# Nanobody substitutions against a Chryseobacterium DUF3168 protein

The target is a DUF3168 domain-containing protein from Chryseobacterium.

Target sequence: MSLTEKFDRKRAAQAGQQDGDSAKDYPKGGTIRYVSFVMLDGKREFFCYADLVRCEFNPEKNEIVLTFRGVASVSLKGQNLLLLYEQFQNQIPRQVICADKRYKDLNSENESFVFEIIIYAI

Starting nanobody, numbered sequentially along the chain: QVKLEESGGGSVQAGGSLRLSCAASGHISSNYAVGWFRQVPGKEREGVARISSGDGDTWYADSVRDRFTISQDNAKNTVYLQMNSLKLEDTAIYYCTLLIFEKDVVGPLELVWGQGTQVTVSS

Every structure and outcome described here comes from computational prediction, and none has been measured.

## CDR3 along the target's strand, with CDR1 and CDR2

Step 1 makes D104E and V105P in the binder's CDR3 and is predicted to destabilize the complex severely. Originally, D104 lies against target I92 and R94, with a backbone hydrogen bond to R94, while V105 rests on target R94, Q95 and I97. The variant cannot be placed reliably. Proline lacks an amide hydrogen and restricts the backbone, so it may disrupt pairing with the target's strand, though D104E could also contribute.

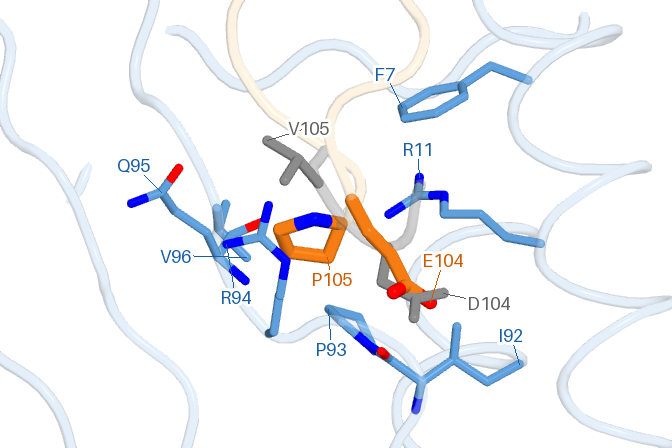
D104E and V105P laid onto the earlier pose near target I92, R94 and Q95, with old side chains gray, new ones orange and target residues blue. Throughout, dashed lines are the polar contacts of just the one model drawn; only those that persist from model to model count as bonds in the text.

Step 2 applies Y32L and V105L to the starting design, and the result is expected to be a much weaker binder. Y32 in CDR1 has no stable target contact to lose, and the variant's placement is again uncertain. A β-branched valine at 105 may suit an extended backbone better than leucine or proline, but neither replacement is tested alone.

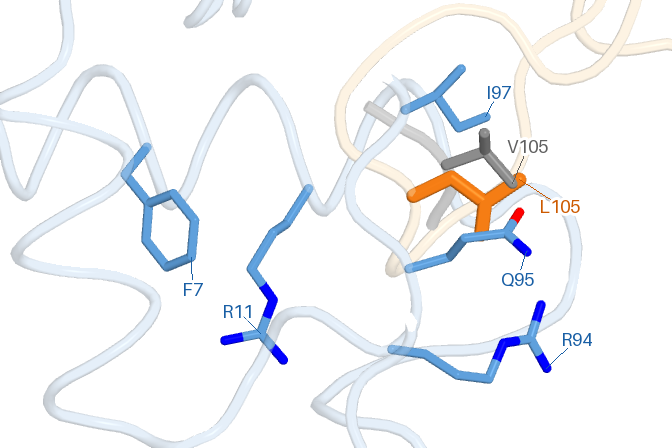
V105L beside target R94, Q95 and I97.

Step 3, Y32F with D57Y, is predicted to be neutral. The binder shifts, but neither position touches the target consistently before or after, which may explain the indifference. The starting design remains the best design so far.

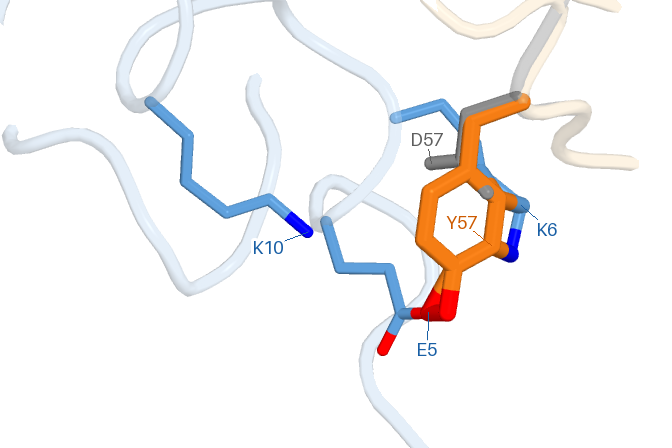
D57Y near target E5, K6 and K10, with the old binder laid onto the new pose.

In step 4, G107P and L109E are predicted to be highly damaging. Binder G107 originally grazes target I97, and L109 grazes target Q95 and I97; afterward, no reliable pose emerges. Proline may forbid a turn that glycine allows, and a charged glutamate is probably a poor neighbor for the nonpolar I97.

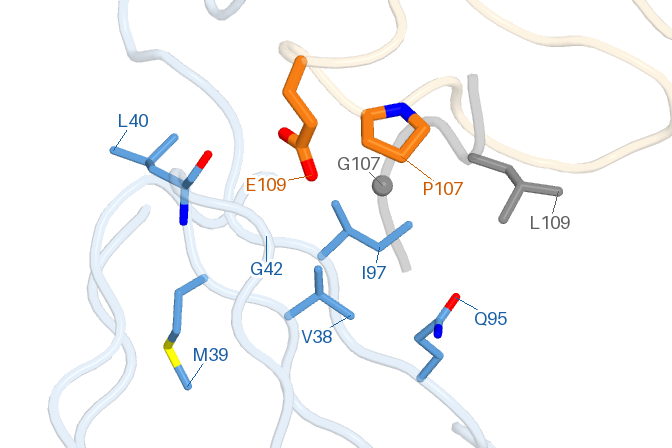
G107P and L109E laid onto the earlier pose near target Q95 and I97.

Step 5 introduces S52I and L109I, which are predicted to stabilize the complex. Binder I109 packs against target I97, which leucine only brushed. In CDR2, I52 just reaches target L106, whereas serine had no steady contact. Either gain in nonpolar contact could account for the improvement, and both substitutions are carried forward.

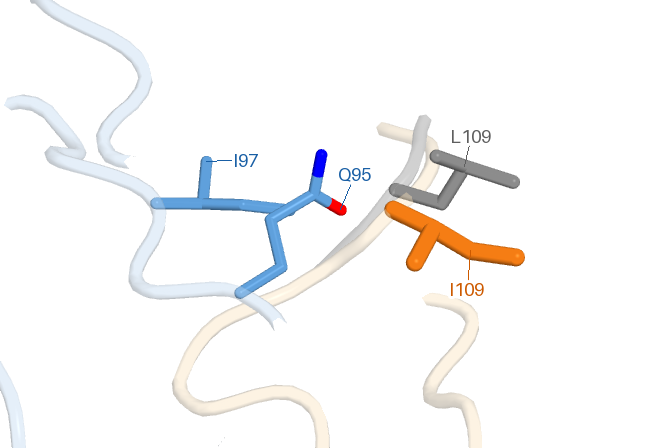
L109I next to target Q95 and I97.

Step 6, G54R with V106T, is predicted to be tolerated, with no clear gain. Binder position 54 has no steady partner in either form. Like valine, T106 makes backbone hydrogen bonds with target Q95 and I97 and rests on target L84, V96 and S112, although it loses target P93. Threonine's similar branched shape probably preserves the fit. Neither substitution is kept.

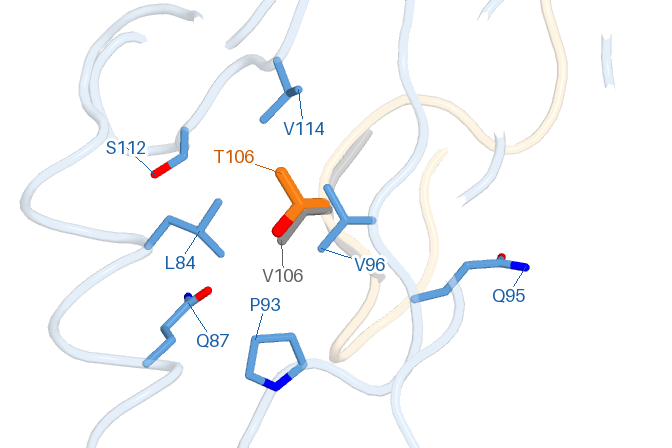
V106T among target L84, P93, V96 and S112.

## Around target Y103, L106 and E111

With N31R and L111I, the design in step 7 is expected to be a stronger binder. N31 had no stable partner, but R31 lies against target E111 and forms a salt bridge with it. Binder I111 stays on target Y103, and as the pose adjusts, binder L99 also reaches that ring. Charge pairing and closer packing may both help. This becomes the best design so far.

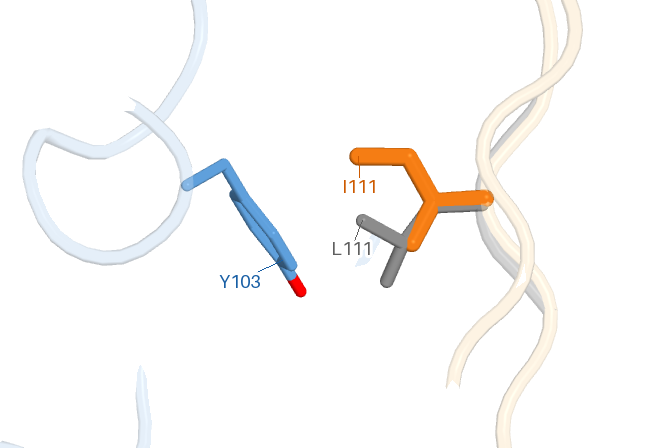
L111I at target Y103, with the old binder laid onto the new pose.

Step 8 combines L99I with the reversion I109L and is predicted to be deleterious. Binder I99 retains leucine's contacts with target Y103 and L106, while L109 gives up firm packing on target I97 and only skims it and Q95. This agrees with step 5 in suggesting that isoleucine fits better at 109, although L99I may carry its own cost.

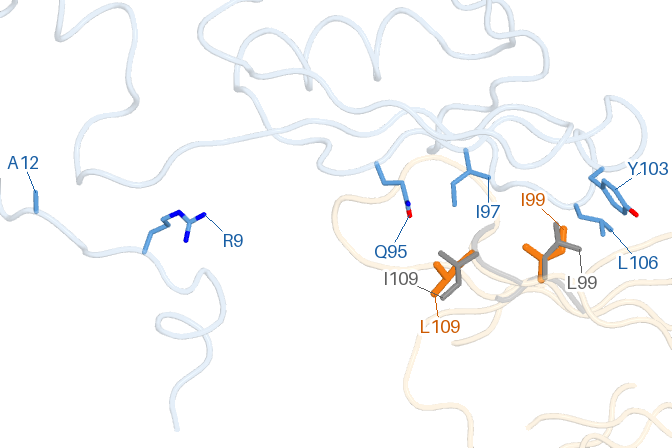
I109L and L99I with target I97, Y103 and L106.

In step 9, R50L and G107W are predicted to destabilize the complex greatly. In CDR2, R50 hydrogen-bonds to the backbone of target D105, L106 and N107 and leans on L106. Leucine's side chain cannot donate those bonds and hardly reaches L106. Where glycine only grazed target I97, W107 covers target I97, A99, Y103, L106 and F113. The binder moves, however: its F37 leaves target R102 and Y103, and its R31 trades target E111 for D8, close to the like-charged target R11. The added nonpolar contact apparently cannot offset these losses.

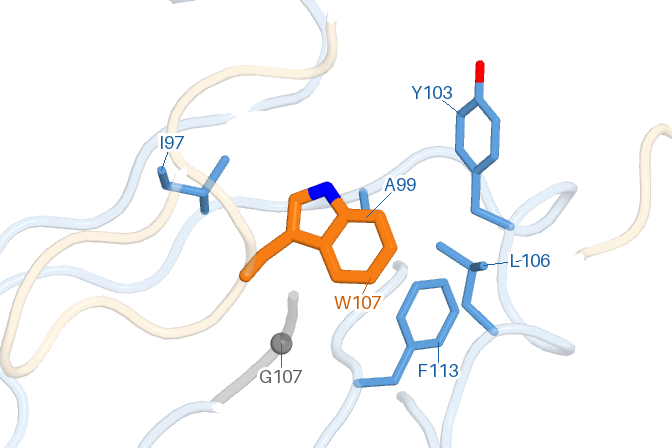
G107W among target I97, A99, Y103, L106 and F113.

Step 10, G107R with P108L, is predicted to be very damaging. Binder R107 now lies on target I97, and position 108 moves from target A99 to Y103 and F113. In the altered pose, binder F101 gains target E111, but three binder contacts disappear: R50 with target D105, L99 with target Y103, and the E102 salt bridge with target R94. The glycine-proline pair may set a loop shape on which those contacts depend.

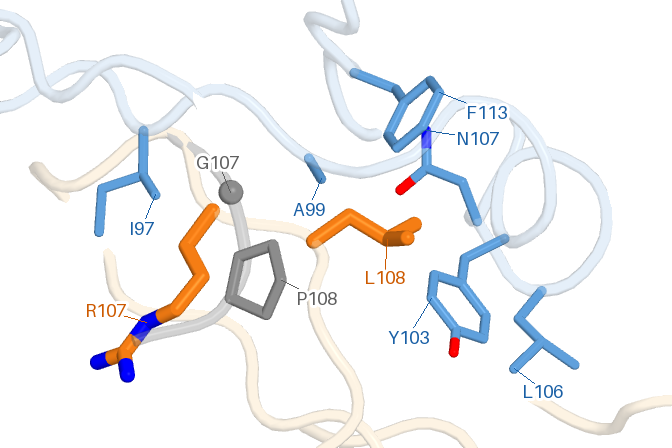
G107R and P108L near target I97, A99, Y103 and F113.

Step 11 makes R50M and E102Q, and a far weaker binder is expected. M50 still rests on target L106 but loses arginine's hydrogen bonds to the target backbone. Q102 reduces the salt bridge with target R94 to a hydrogen bond. The pose shifts, and target Y103 loses its packing with binder L99 and its hydrogen bond with binder W113. Alongside step 9, this suggests that nonpolar bulk cannot replace R50, though each test includes a second substitution.

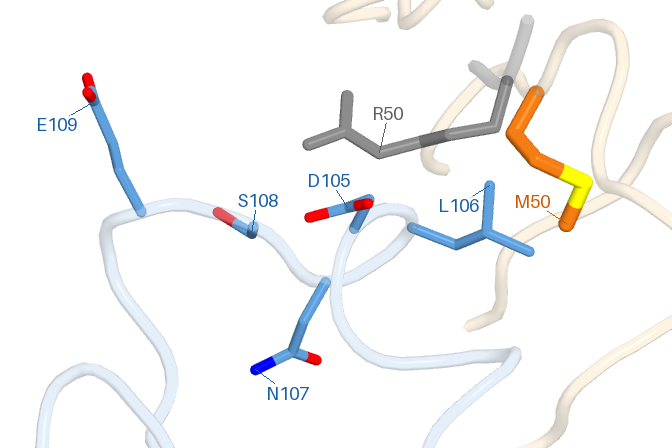
R50M beside target D105, L106 and N107.

F101E and I111G, in step 12, are predicted to be strongly deleterious. Binder F101 lightly touched target N107, whereas E101 brings a negative charge near target E111, where repulsion is likely. G111 has no side chain to lay against target Y103. The binder also moves, separating its I52 from target S108 and its T97 from target L106, and breaking the bond from its R50 to target D105.

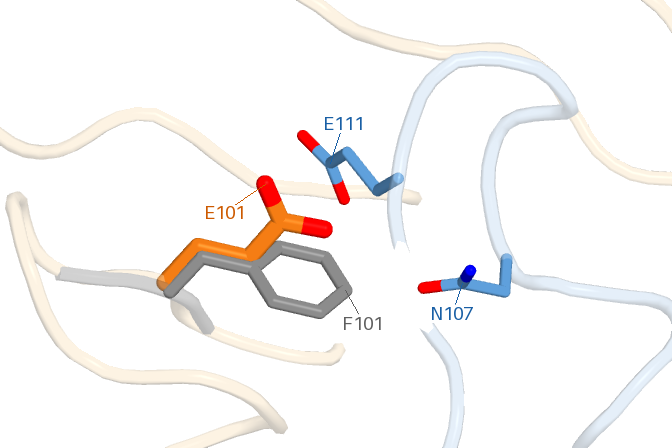
F101E near target N107 and E111.

Step 13 pairs R31G with I111F and is predicted to destabilize the complex sharply. G31 loses the salt bridge with target E111 and only brushes target F7. F111 still contacts target Y103, but in the shifted pose that tyrosine loses binder L99 and the hydrogen bond with binder W113. The missing charge, the bulkier ring or both could be responsible.

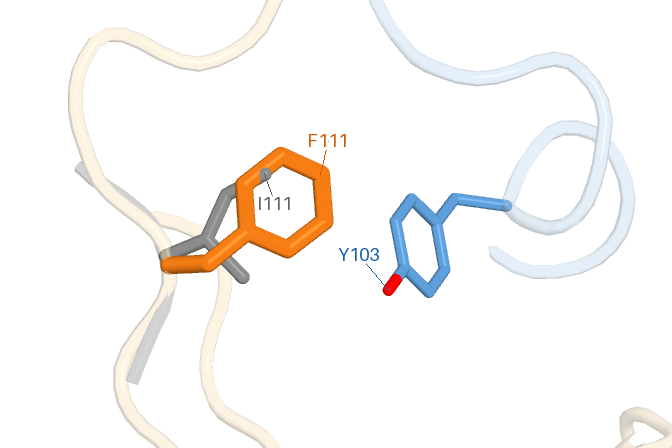
I111F at target Y103, with the old binder laid onto the new pose.

Step 14, E110Q with the reversion I111L, is expected to give a weaker binder. Position 110 has no steady target contact either way. L111 remains on target Y103, yet the binder shifts and loses the same L99 packing and W113 hydrogen bond. Since R31 is retained, isoleucine at 111 may contribute in its own right by seating its neighbors around the ring, although an indirect effect of E110Q cannot be excluded.

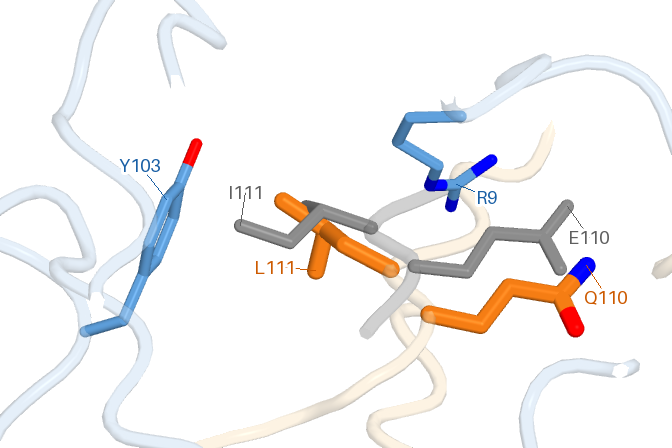
I111L and E110Q with target R9 and Y103.

## CDR1 and CDR2 beside target D105 to N107

In step 15, G35S and W59L are predicted to be severely damaging. Binder position 35 only grazes target L106 in either form. W59 lay on target D105, while the smaller L59 meets target L106 and N107. The pose changes: binder R50 gains a salt bridge with target E111 but loses its bonds to target D105 and N107, and binder F37 leaves target L106. The broad tryptophan ring may hold this region in register, though serine's added bulk could also disturb it.

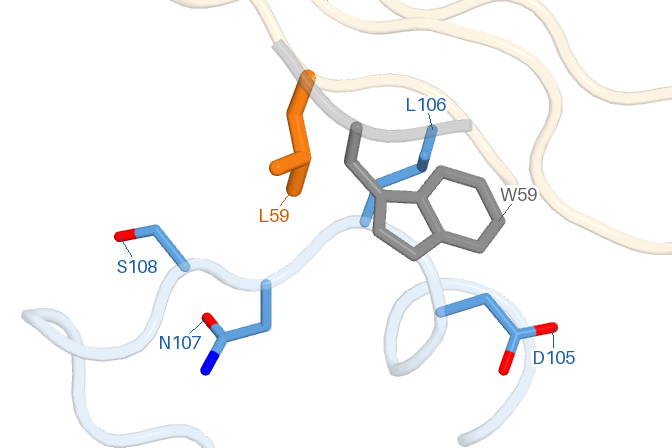
W59L beside target D105, L106 and N107.

## The interface as a whole

The best design overall comes from step 7. It carries N31R, S52I, L109I and L111I, has a confidently modelled interface, and is expected to be a much stronger binder than the starting nanobody.

Final sequence: QVKLEESGGGSVQAGGSLRLSCAASGHISSRYAVGWFRQVPGKEREGVARIISGDGDTWYADSVRDRFTISQDNAKNTVYLQMNSLKLEDTAIYYCTLLIFEKDVVGPIEIVWGQGTQVTVSS

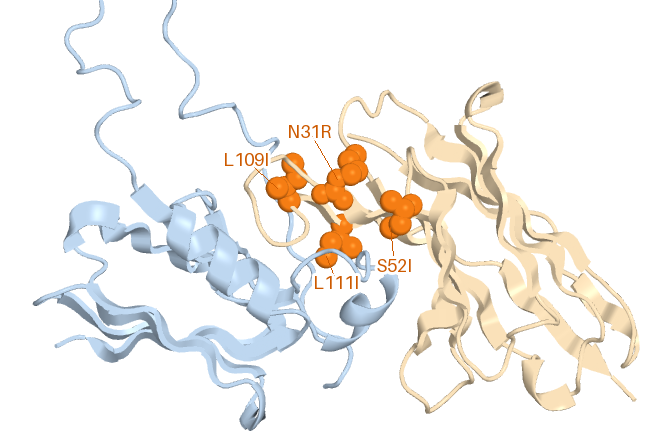
The final complex, with the target pale blue, the binder pale orange and the side chains that differ from the start as orange spheres.

The predictions favor a CDR3 whose residues 104 to 106 pair with the backbone of target R94, Q95 and I97, with valine at 105, valine or threonine at 106, and then glycine and proline. They also favor isoleucine at binder 109 against target I97, at 111 against target Y103, and at 52 beside target S108. Binder F37, L99 and W113 complete the nonpolar cover over target Y103 and L106, while W59 lies on target D105. The preferred polar anchors are binder R50 on the backbone of target residues 105 to 107, R31 opposite target E111, and E102 opposite target R94.

Because substitutions come in pairs, preferences at single positions remain inferences. The predictions disfavor proline at binder 105 or 107, bulky residues at 107 and 108, acidic side chains near target I97 or E111, and trading the hydrogen bonds of binder R50 for nonpolar contact.